# Side-chain swaps in a nanobody against a GSK3-beta interaction protein-like protein

The target was a GSK3-beta interaction protein-like protein from Parasitengona, possibly a single domain of it, and the binder was a nanobody of 126 residues.

Target sequence: MVQQWFNEGAAVIADIKAHVNRMEISEKLKTNKEGVYFNLETKEAEKYCIEMSVAGFRICANSFDTIAECSNYFETIYSLLDSISTLYRQSFGNALIDKLNQIE

Starting nanobody: QVQLQESGGGLVQAGGSLRLSCAASERTDSFEAMGWFRQGPGKEREFAAAIRWGAGITYYADSVKGRFTISRDNDKNTVYLQMNSLKPDDTAVYYCAAAPLGSPGRVSDLSFYAYWGQGTQVTVSS

Computed backbone of the complex, before any changes:
């Protein structure tokens, strides 16, 4: 369970890391059987602590390594990032355009 | 063309509470965020609180965290600032601000916001 959460967390980071400044599993908020915490910095330089669990993803604080007043759950990391980062949305769109240009 | 109208300011004794309202002239689902800034006597305008409109993610300056609560009413195109445990240092003109959907930037930065209200005075006496 804990190793599975570490593995799932690493996969999430790998999937979106090109579209953010920083995404790392928190060392201070220990991964447990219920989930894992991330420290996220968007391209806007906004910082967040994010929880991933069976319920989905939620923002737990507007700073690293902190649990404060948590948001409602998002189903995916993509919908969470879409909700807080214009530059994430732009980065994803640019990556899609680049892939379409490679077809030619 | 977007107009923001603040209300709810006034005089209150330290330890008291006030609730500010800011009504937008256009649908607020066309905004990235709305926020409150304040300017005390002889000071620069500073961030107090903000909410990103879509998911309702809230942000607070350290000086107001735990005492102020930002909230929204989508049906009324209105954002609120509930201010509890007020201190004399909270005395300021409070400005409502809004950023168009798609605006990049941090919610705490003045430059993020394109639309501003005229402000409402809050005075906290000891």
């Amino acid at each position: 369970m804990v190793q599975q959460w570490f593995n799932e967390g690493a996969a999430v980071i790998a999937d979106i890391k090109a579209h953010v400044n920083r995404m790392e599993i928190s060392e201070k908020l220990k991964t447990n059987k219920e989930g894992v915490y991330f420290n996220l910095e968007t391209k806007e330089a906004e910082k967040y602590c994010i929880e991933m669990s069976v319920a989905g993803f939620r923002i737990c604080a507007n700073s690293f390594d902190t649990i404060a007043e948590c948001s409602n759950y998002f189903e995916t990391i993509y919908s969470l990032l879409d909700s807080i980062s214009t530059l994430y949305r732009q980065s994803f769109g640019n990556a899609l355009i680049d892939k379409l240009n490679q077809i030619e | 063309q977007v107009q923001l109208q603040e209300s709810g300011g006034g005089l209150v004794q330290a330890g008291g509470s006030l609730r500010l309202s800011c009504a937008a002239s256009e649908r607020t689902d066309s905004f990235e965020a709305m926020g409150w800034f304040r300017q005390g006597p002889g000071k620069e305008r500073e961030f107090a609180a903000a909410i990103r409109w879509g998911a309702g993610i809230t942000y607070y300056a350290d000086s107001v965290k735990g005492r102020f609560t930002i909230s929204r009413d989508n049906d009324k195109n209105t954002v609120y600032l509930q201010m509890n445990s007020l201190k004399p240092d909270d005395t300021a003109v409070y400005y409502c601000a809004a950023a168009p959907l798609g605006s990049p930037g941090r919610v705490s930065d003045l430059s993020f916001y394109a639309y501003w209200g005229q402000g409402t005075q809050v005075t906290v006496s000891s």

All structures and binding effects described here were predicted by computer, and none was measured in a laboratory. Residues are numbered sequentially along each chain, not by an antibody numbering scheme.

The starting design sat on the target mainly through CDR2 and CDR3. In CDR2, R52 formed a salt bridge with target E46 and lay against target I84, while A55 and I57 rested on target F74 and I59, respectively. The backbone of binder T58 hydrogen-bonded to target N62, and binder Y59 nestled against target N62 and Y48, hydrogen-bonding to the latter.

In CDR3, the backbones of S103 and V107 hydrogen-bonded to target T86 and E46, respectively. Binder P104 leaned on target T86 and L87, and binder R106 stretched along target E44, A45 and E46. CDR1 added a salt bridge from E32 to target R89.

Each design below was made from, and compared with, the best one so far, called the template. All swaps were in the binder.

Design 1. Predicted affinity for the A55N/Y59W variant fell sharply. The model could not place this binder reliably, so there were no new contacts to examine. Asparagine brought a polar group to where alanine had met target F74, and tryptophan replaced the tyrosine beside target Y48 with a larger ring lacking a hydroxyl. Either change could have been responsible.

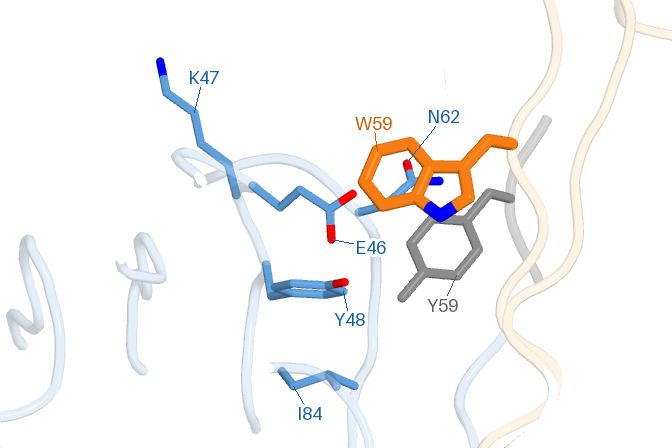
Y59W near target E46, Y48, N62 and I84, with the old side chain in gray, the new one in orange and target residues in blue. These views use one predicted model apiece and draw its polar contacts as dashes; the discussion ignores those that don't recur across predictions.

Design 2. For Y59H, predicted binding improved relative to the template. Histidine, like tyrosine, hydrogen-bonded to target Y48 and sat against it and target N62. These unchanged contacts did not explain the gain, although the smaller ring may have let CDR2 settle more closely. Y59H was carried forward.

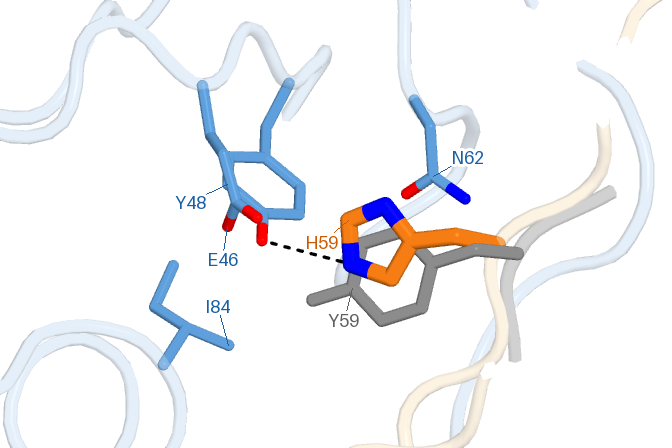
Y59H beside target E46, Y48, N62 and I84.

Design 3. With E32L/H59A, the binder's modelled hold on the target loosened greatly, and no dependable pose emerged. In the template, binder E32 had hydrogen-bonded to target T86 as well as pairing with target R89. Leucine could do neither, and alanine could not replace the histidine's bond to target Y48. Polar groups vanished from separate parts of the interface at once, so the blame could not be divided.

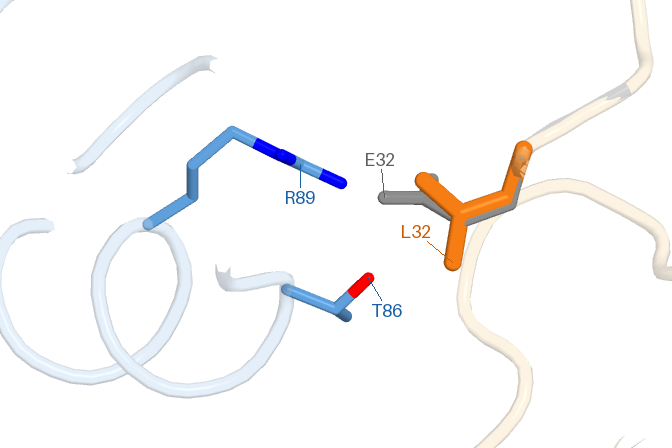
E32L near target T86 and R89, with the variant laid onto the earlier design's pose.

Design 4. Predicted affinity for the H59Y/L110I variant went down. The restored tyrosine met target Y48 and N62 as histidine had, and neither leucine nor isoleucine at binder position 110 made lasting contact. Nearby, however, binder R52 lost a hydrogen bond to the backbone of target I84, and binder I57 slipped off that same residue. This agreed with the earlier preference for histidine, though L110I may have contributed.

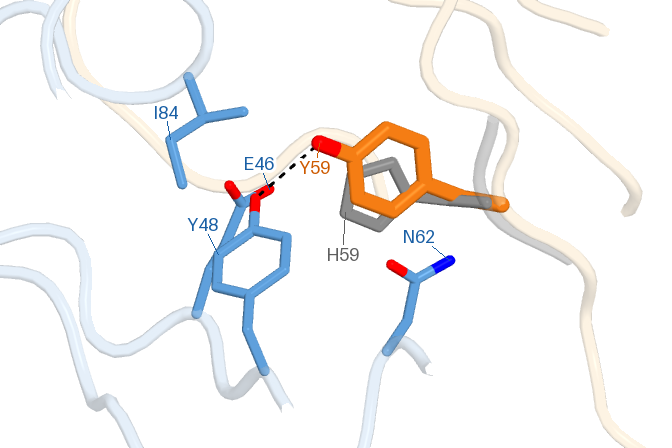
H59Y beside target E46, Y48, N62 and I84.

Design 5. For E32Y/G105D, computed binding deteriorated severely, leaving the binder's position uncertain. Tyrosine removed the charge that had paired with target R89. Aspartate put a negative charge where glycine had just brushed target E44 and E46, both acidic themselves. A lost salt bridge and a new repulsion were both plausible causes.

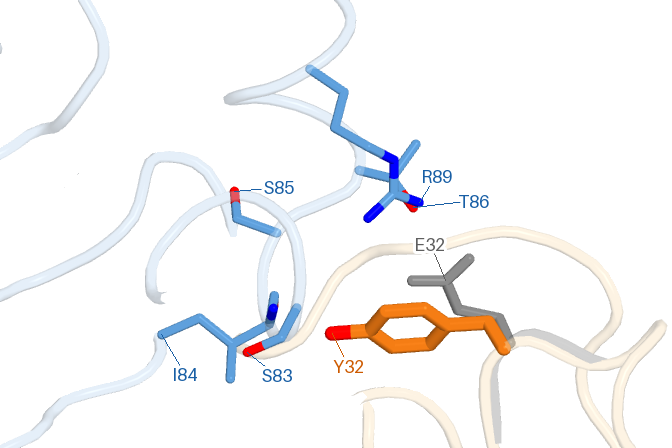
E32Y near target S83, I84, T86 and R89, with the variant laid onto the earlier design's pose.

Design 6. With I57P/G105A, the predicted hold became much looser. Binder I57 had covered a hydrophobic patch of target I59, F74 and I84, and proline kept the isoleucines but no longer reached F74. Alanine at 105 only grazed target E44 and E46, as glycine had. Both swaps restricted the backbone, so loop strain may have added to the lost packing.

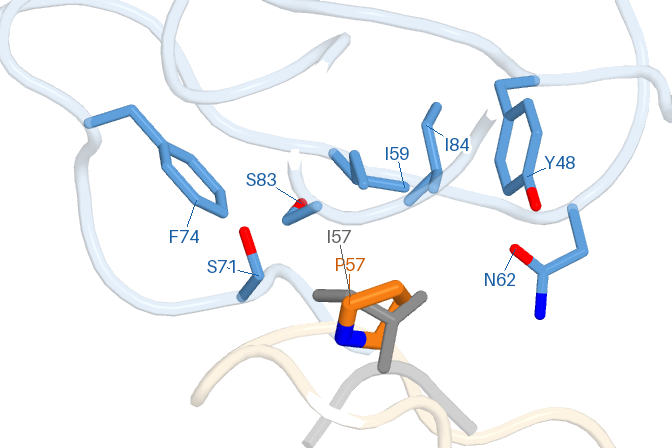
I57P among target residues including I59, F74 and I84.

Design 7. Predicted affinity for the A55W/G102H variant dropped. Tryptophan kept alanine's contact with target F74 and extended to target S83. Histidine at 102 skimmed target T86 and R89 much as glycine had, but missed target Q90. The added bulk brought no net benefit, and neither swap could be singled out.

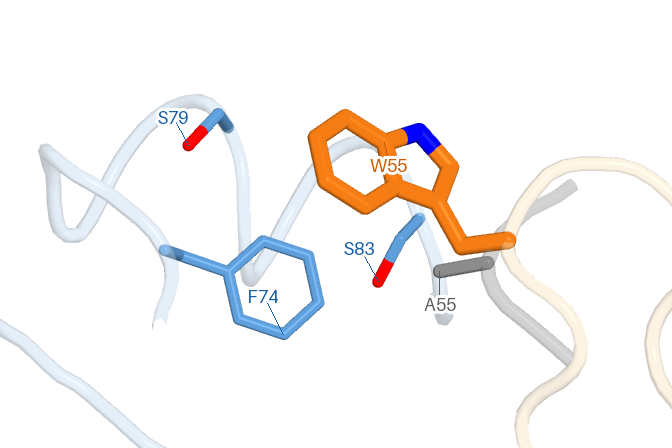
A55W near target F74, S79 and S83.

Design 8. For G54S/S111E, modelled binding improved on the template. Glycine at 54 had made no persistent contact, whereas serine rested against target S83, a small polar partner for a small polar side chain. Binder position 111 had no steady contact before or after. The new packing was the visible explanation, but an indirect effect of the glutamate remained possible. Both swaps entered the template.

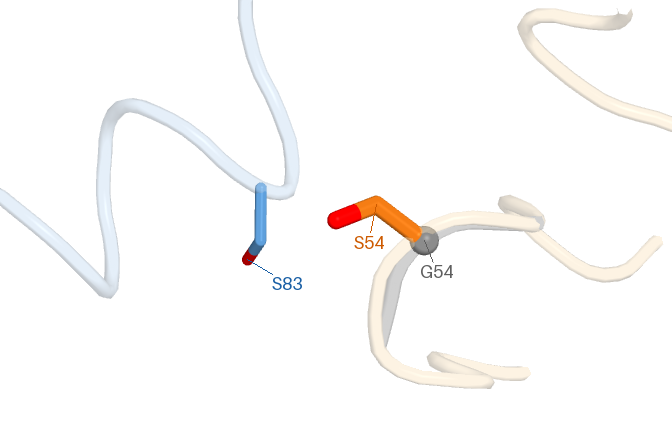
G54S next to target S83.

Design 9. With S103G/G105L, the computed hold weakened drastically. The backbone hydrogen bond from binder position 103 to target T86 disappeared, leaving glycine in only faint contact with target E44 and T86. Binder E32 lost its bond to T86 too, and leucine at 105 gained nothing on target E44 and E46. Since glycine can make the same backbone bonds as serine, the pair probably altered the shape of CDR3.

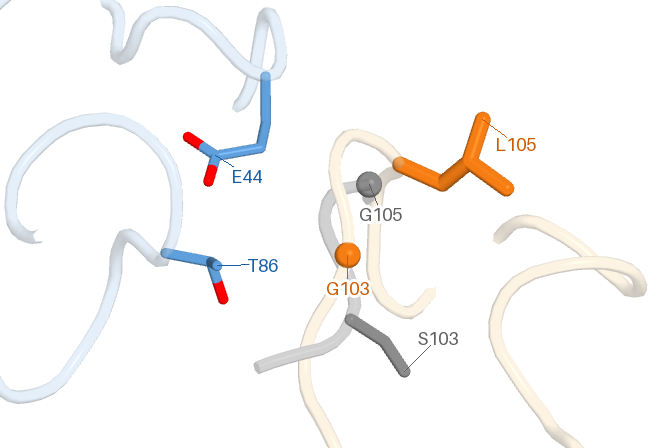
S103G and G105L near target E44 and T86.

Design 10. Predicted affinity for the T58G/G102R variant declined. Glycine at 58 preserved the backbone bond to target N62, but CDR2 seemed to shift: binder A55 left target F74, and binder I57 traded target I84 for S71. Arginine at 102 made only glancing contact with target T86 and the like-charged R89. Poorer hydrophobic packing or charge repulsion could each have mattered.

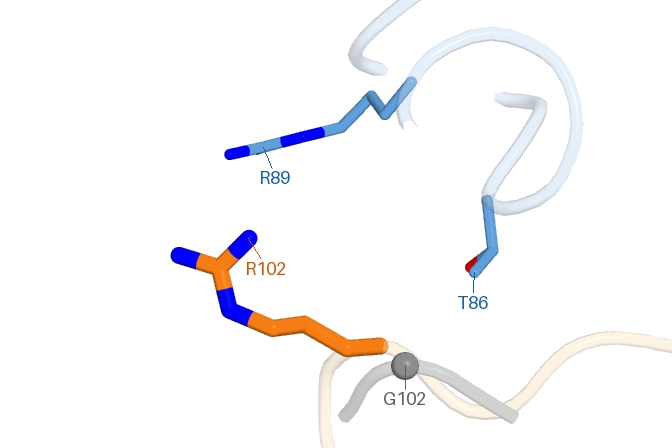
G102R near target T86 and R89.

Design 11. For G102L, predicted binding was poorer than the template's. Leucine touched target T86, R89 and Q90 as lightly as glycine had, so the contacts gave no clear reason. Histidine and arginine here had also accompanied losses, suggesting that CDR3 needed glycine's flexibility or small size.

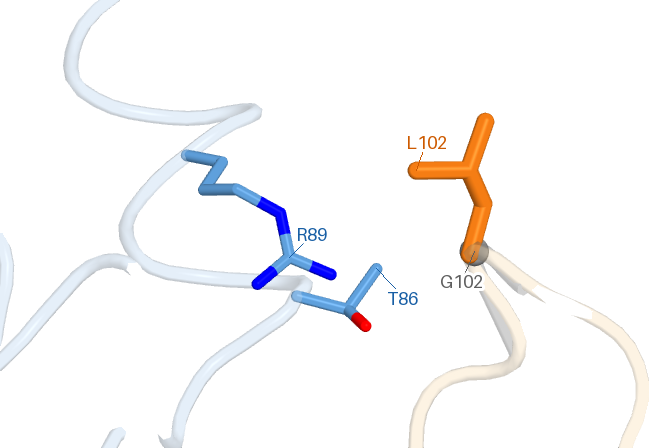
G102L near target T86 and R89.

Design 12. With R52N, the modelled hold slackened greatly. Arginine had bridged to target E46, lain against target I84 and hydrogen-bonded to its backbone. The short, neutral asparagine merely brushed target Y48, S83 and I84, and binder H59 also lost its bond to Y48. This single swap suggested that arginine's reach and charge tied the target's strand and helix to CDR2.

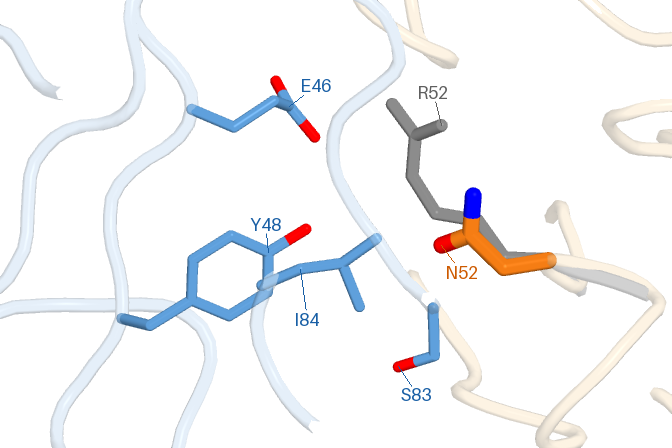
R52N among target E46, Y48, S83 and I84.

Design 13. Predicted affinity for the W53L variant stayed about the same. Neither side chain engaged the target consistently, which probably explained why so large a ring was dispensable. Binder P104 picked up contact with target T86, without a clear benefit. The template was left as it was.

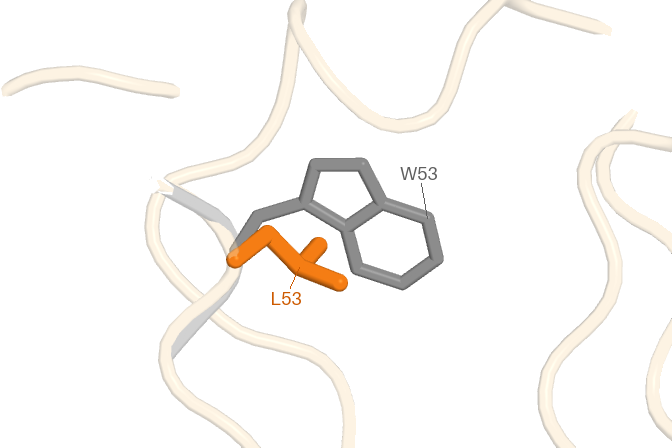
W53L, with no target residue close enough to be drawn.

Design 14. For G102L/V107R, computed binding deteriorated steeply, and no trustworthy pose was found. G102L alone had cost less and kept its light contacts, which pointed to V107R or the combination as the source of the extra damage. Valine's backbone had bonded to target E46, and a long, charged replacement may have disturbed that arrangement despite the acidic neighbor.

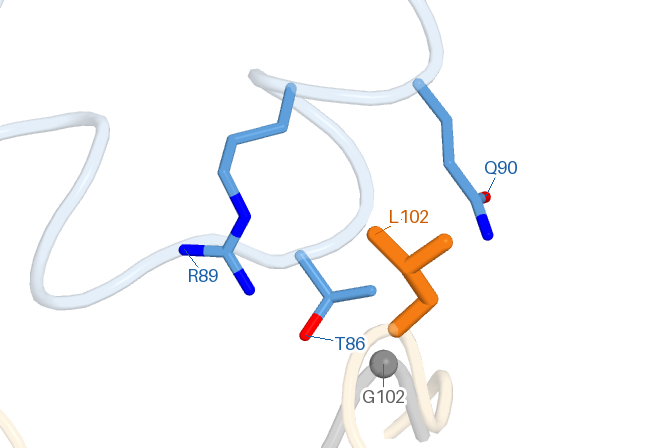
G102L near target T86, R89 and Q90.

Design 15. With W53L/H59R, the predicted hold tightened. Arginine gave up histidine's contacts with target Y48, lay along target E46 and N62, and hydrogen-bonded to the backbones of target K47 and N62. Leucine at 53 again had no steady partner, and binder P104 again met target T86. Because W53L alone had been neutral, H59R was the likely source of the gain, its long side chain offering hydrogen-bond donors to backbone carbonyls. Both swaps were carried forward.

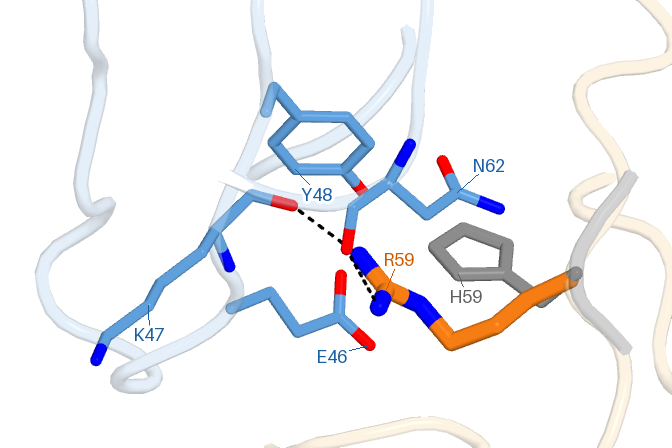
H59R among target E46, K47, Y48 and N62.

Design 16. Predicted affinity for the A55Y variant plunged. Tyrosine kept the contact with target F74 and reached target S83, but binder S54 lost its own contact with that serine. The ring may have crowded a spot that alanine already filled well. Tryptophan here had likewise reached S83 in a design that fell behind.

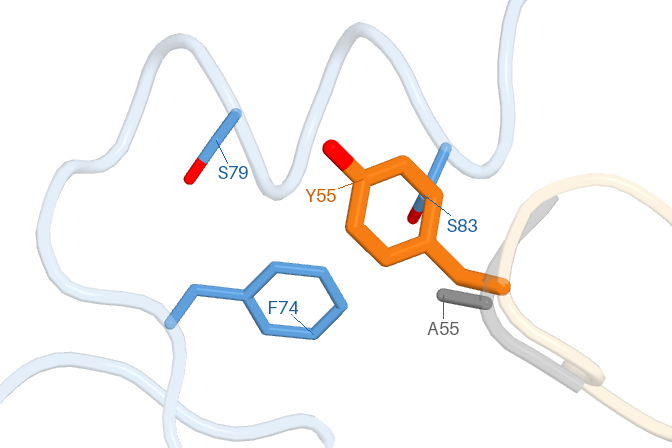
A55Y near target F74, S79 and S83.

Design 17. For R59N/S103A, modelled binding worsened. Asparagine still touched and hydrogen-bonded to target N62, but no longer reached target E46 or K47. Binder K65 gained a bond to N62 while binder T58 lost one. Alanine at 103 retained the backbone bond to target T86, so the visible losses lay around position 59, though the swaps were not tested separately.

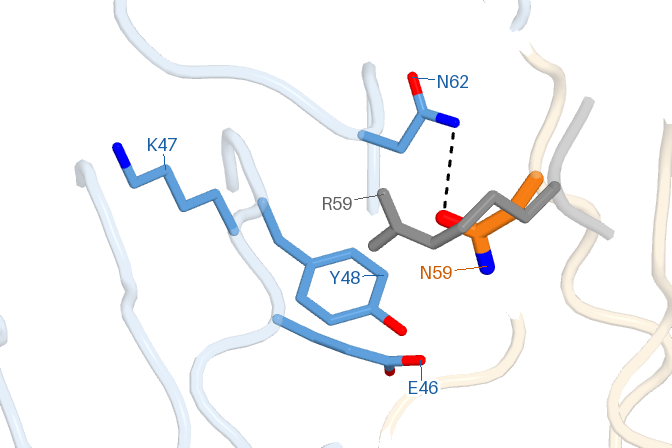
R59N near target E46, K47, Y48 and N62.

Design 18. With R52Y/S54E, the computed hold loosened dramatically. Tyrosine preserved arginine's contacts with target I84, but offered target E46 a hydrogen bond in place of a salt bridge. Glutamate at 54 lost serine's contact with target S83. Binder R59 gained a bond to target Y48, while binder P104 and R106 came away from target T86 and A45, respectively. The missing positive charge was one of several possible causes.

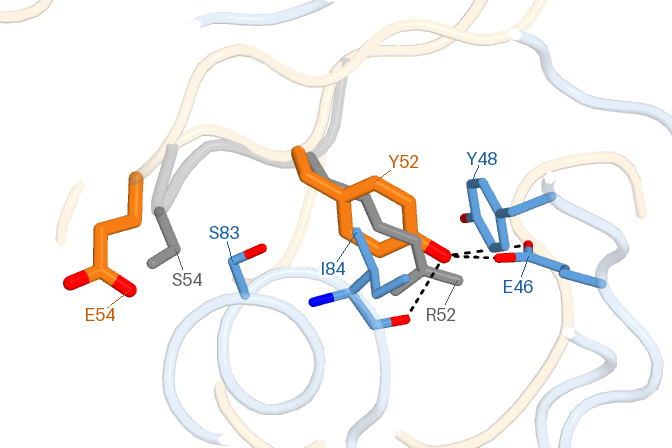
R52Y and S54E near target E46, Y48, S83 and I84.

Design 19. Predicted affinity for the R52K/P104F variant went far down. Lysine kept the salt bridge to target E46 and the contacts with I84, and added a bond to target Y48. Phenylalanine stayed on target L87 but moved from T86 to Q90. The backbone of binder G105 gained a bond to target T86, yet binder E32 lost its own, binder I57 left target F74, and binder R59 released the backbone of target N62. The whole binder may have shifted, and keeping the charge at 52 was not enough to prevent the loss.

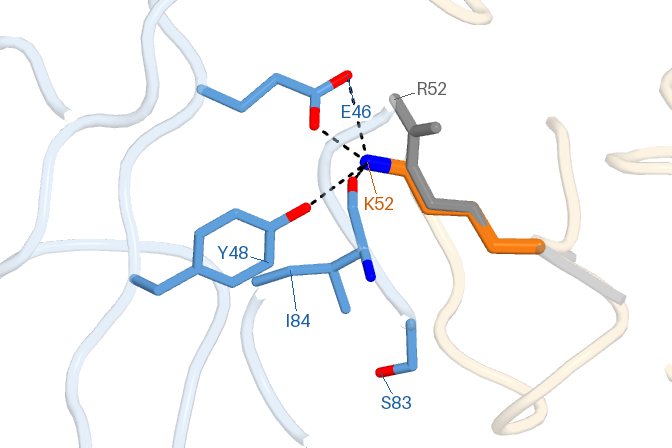
R52K among target E46, Y48, S83 and I84.

The best overall was design 15, which differed from the start by W53L/G54S/Y59R/S111E. Its interface was modelled with confidence, and it was predicted to bind far better than the starting nanobody.

Final sequence: QVQLQESGGGLVQAGGSLRLSCAASERTDSFEAMGWFRQGPGKEREFAAAIRLSAGITRYADSVKGRFTISRDNDKNTVYLQMNSLKPDDTAVYYCAAAPLGSPGRVSDLEFYAYWGQGTQVTVSS

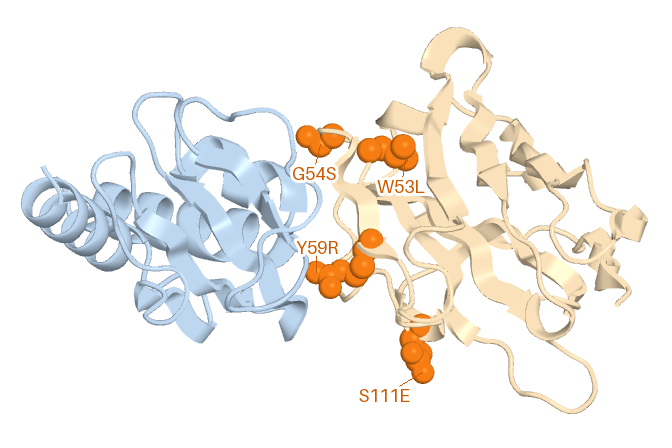
The whole final complex, with the target in pale blue, the binder in pale orange and side chains that differ from the start as orange spheres.

For this target, the predictions favor an interface carried by long, positively charged side chains in CDR2. Arginine at binder position 52 links target E46 to I84, and arginine at 59 reaches the backbones of target K47 and N62. Between them, the favored residues are a small serine at 54 against target S83, alanine at 55 against F74, and a hydrophobic isoleucine at 57 over target I59, F74 and I84.

The predictions also favor leaving the contacting part of CDR3 intact: S103 and V107 for their backbone bonds, P104 against target T86 and L87, R106 along target E44 to E46, and glycines at 102 and 105. In CDR1, they favor an acidic residue at 32 facing target R89. Apart from position 102, the evidence in these loops comes only from paired swaps. The changes to avoid are a short, neutral residue at binder position 52, a large ring at 55 and a bulky side chain at 102, with similar caution toward anything likely to reshape CDR3.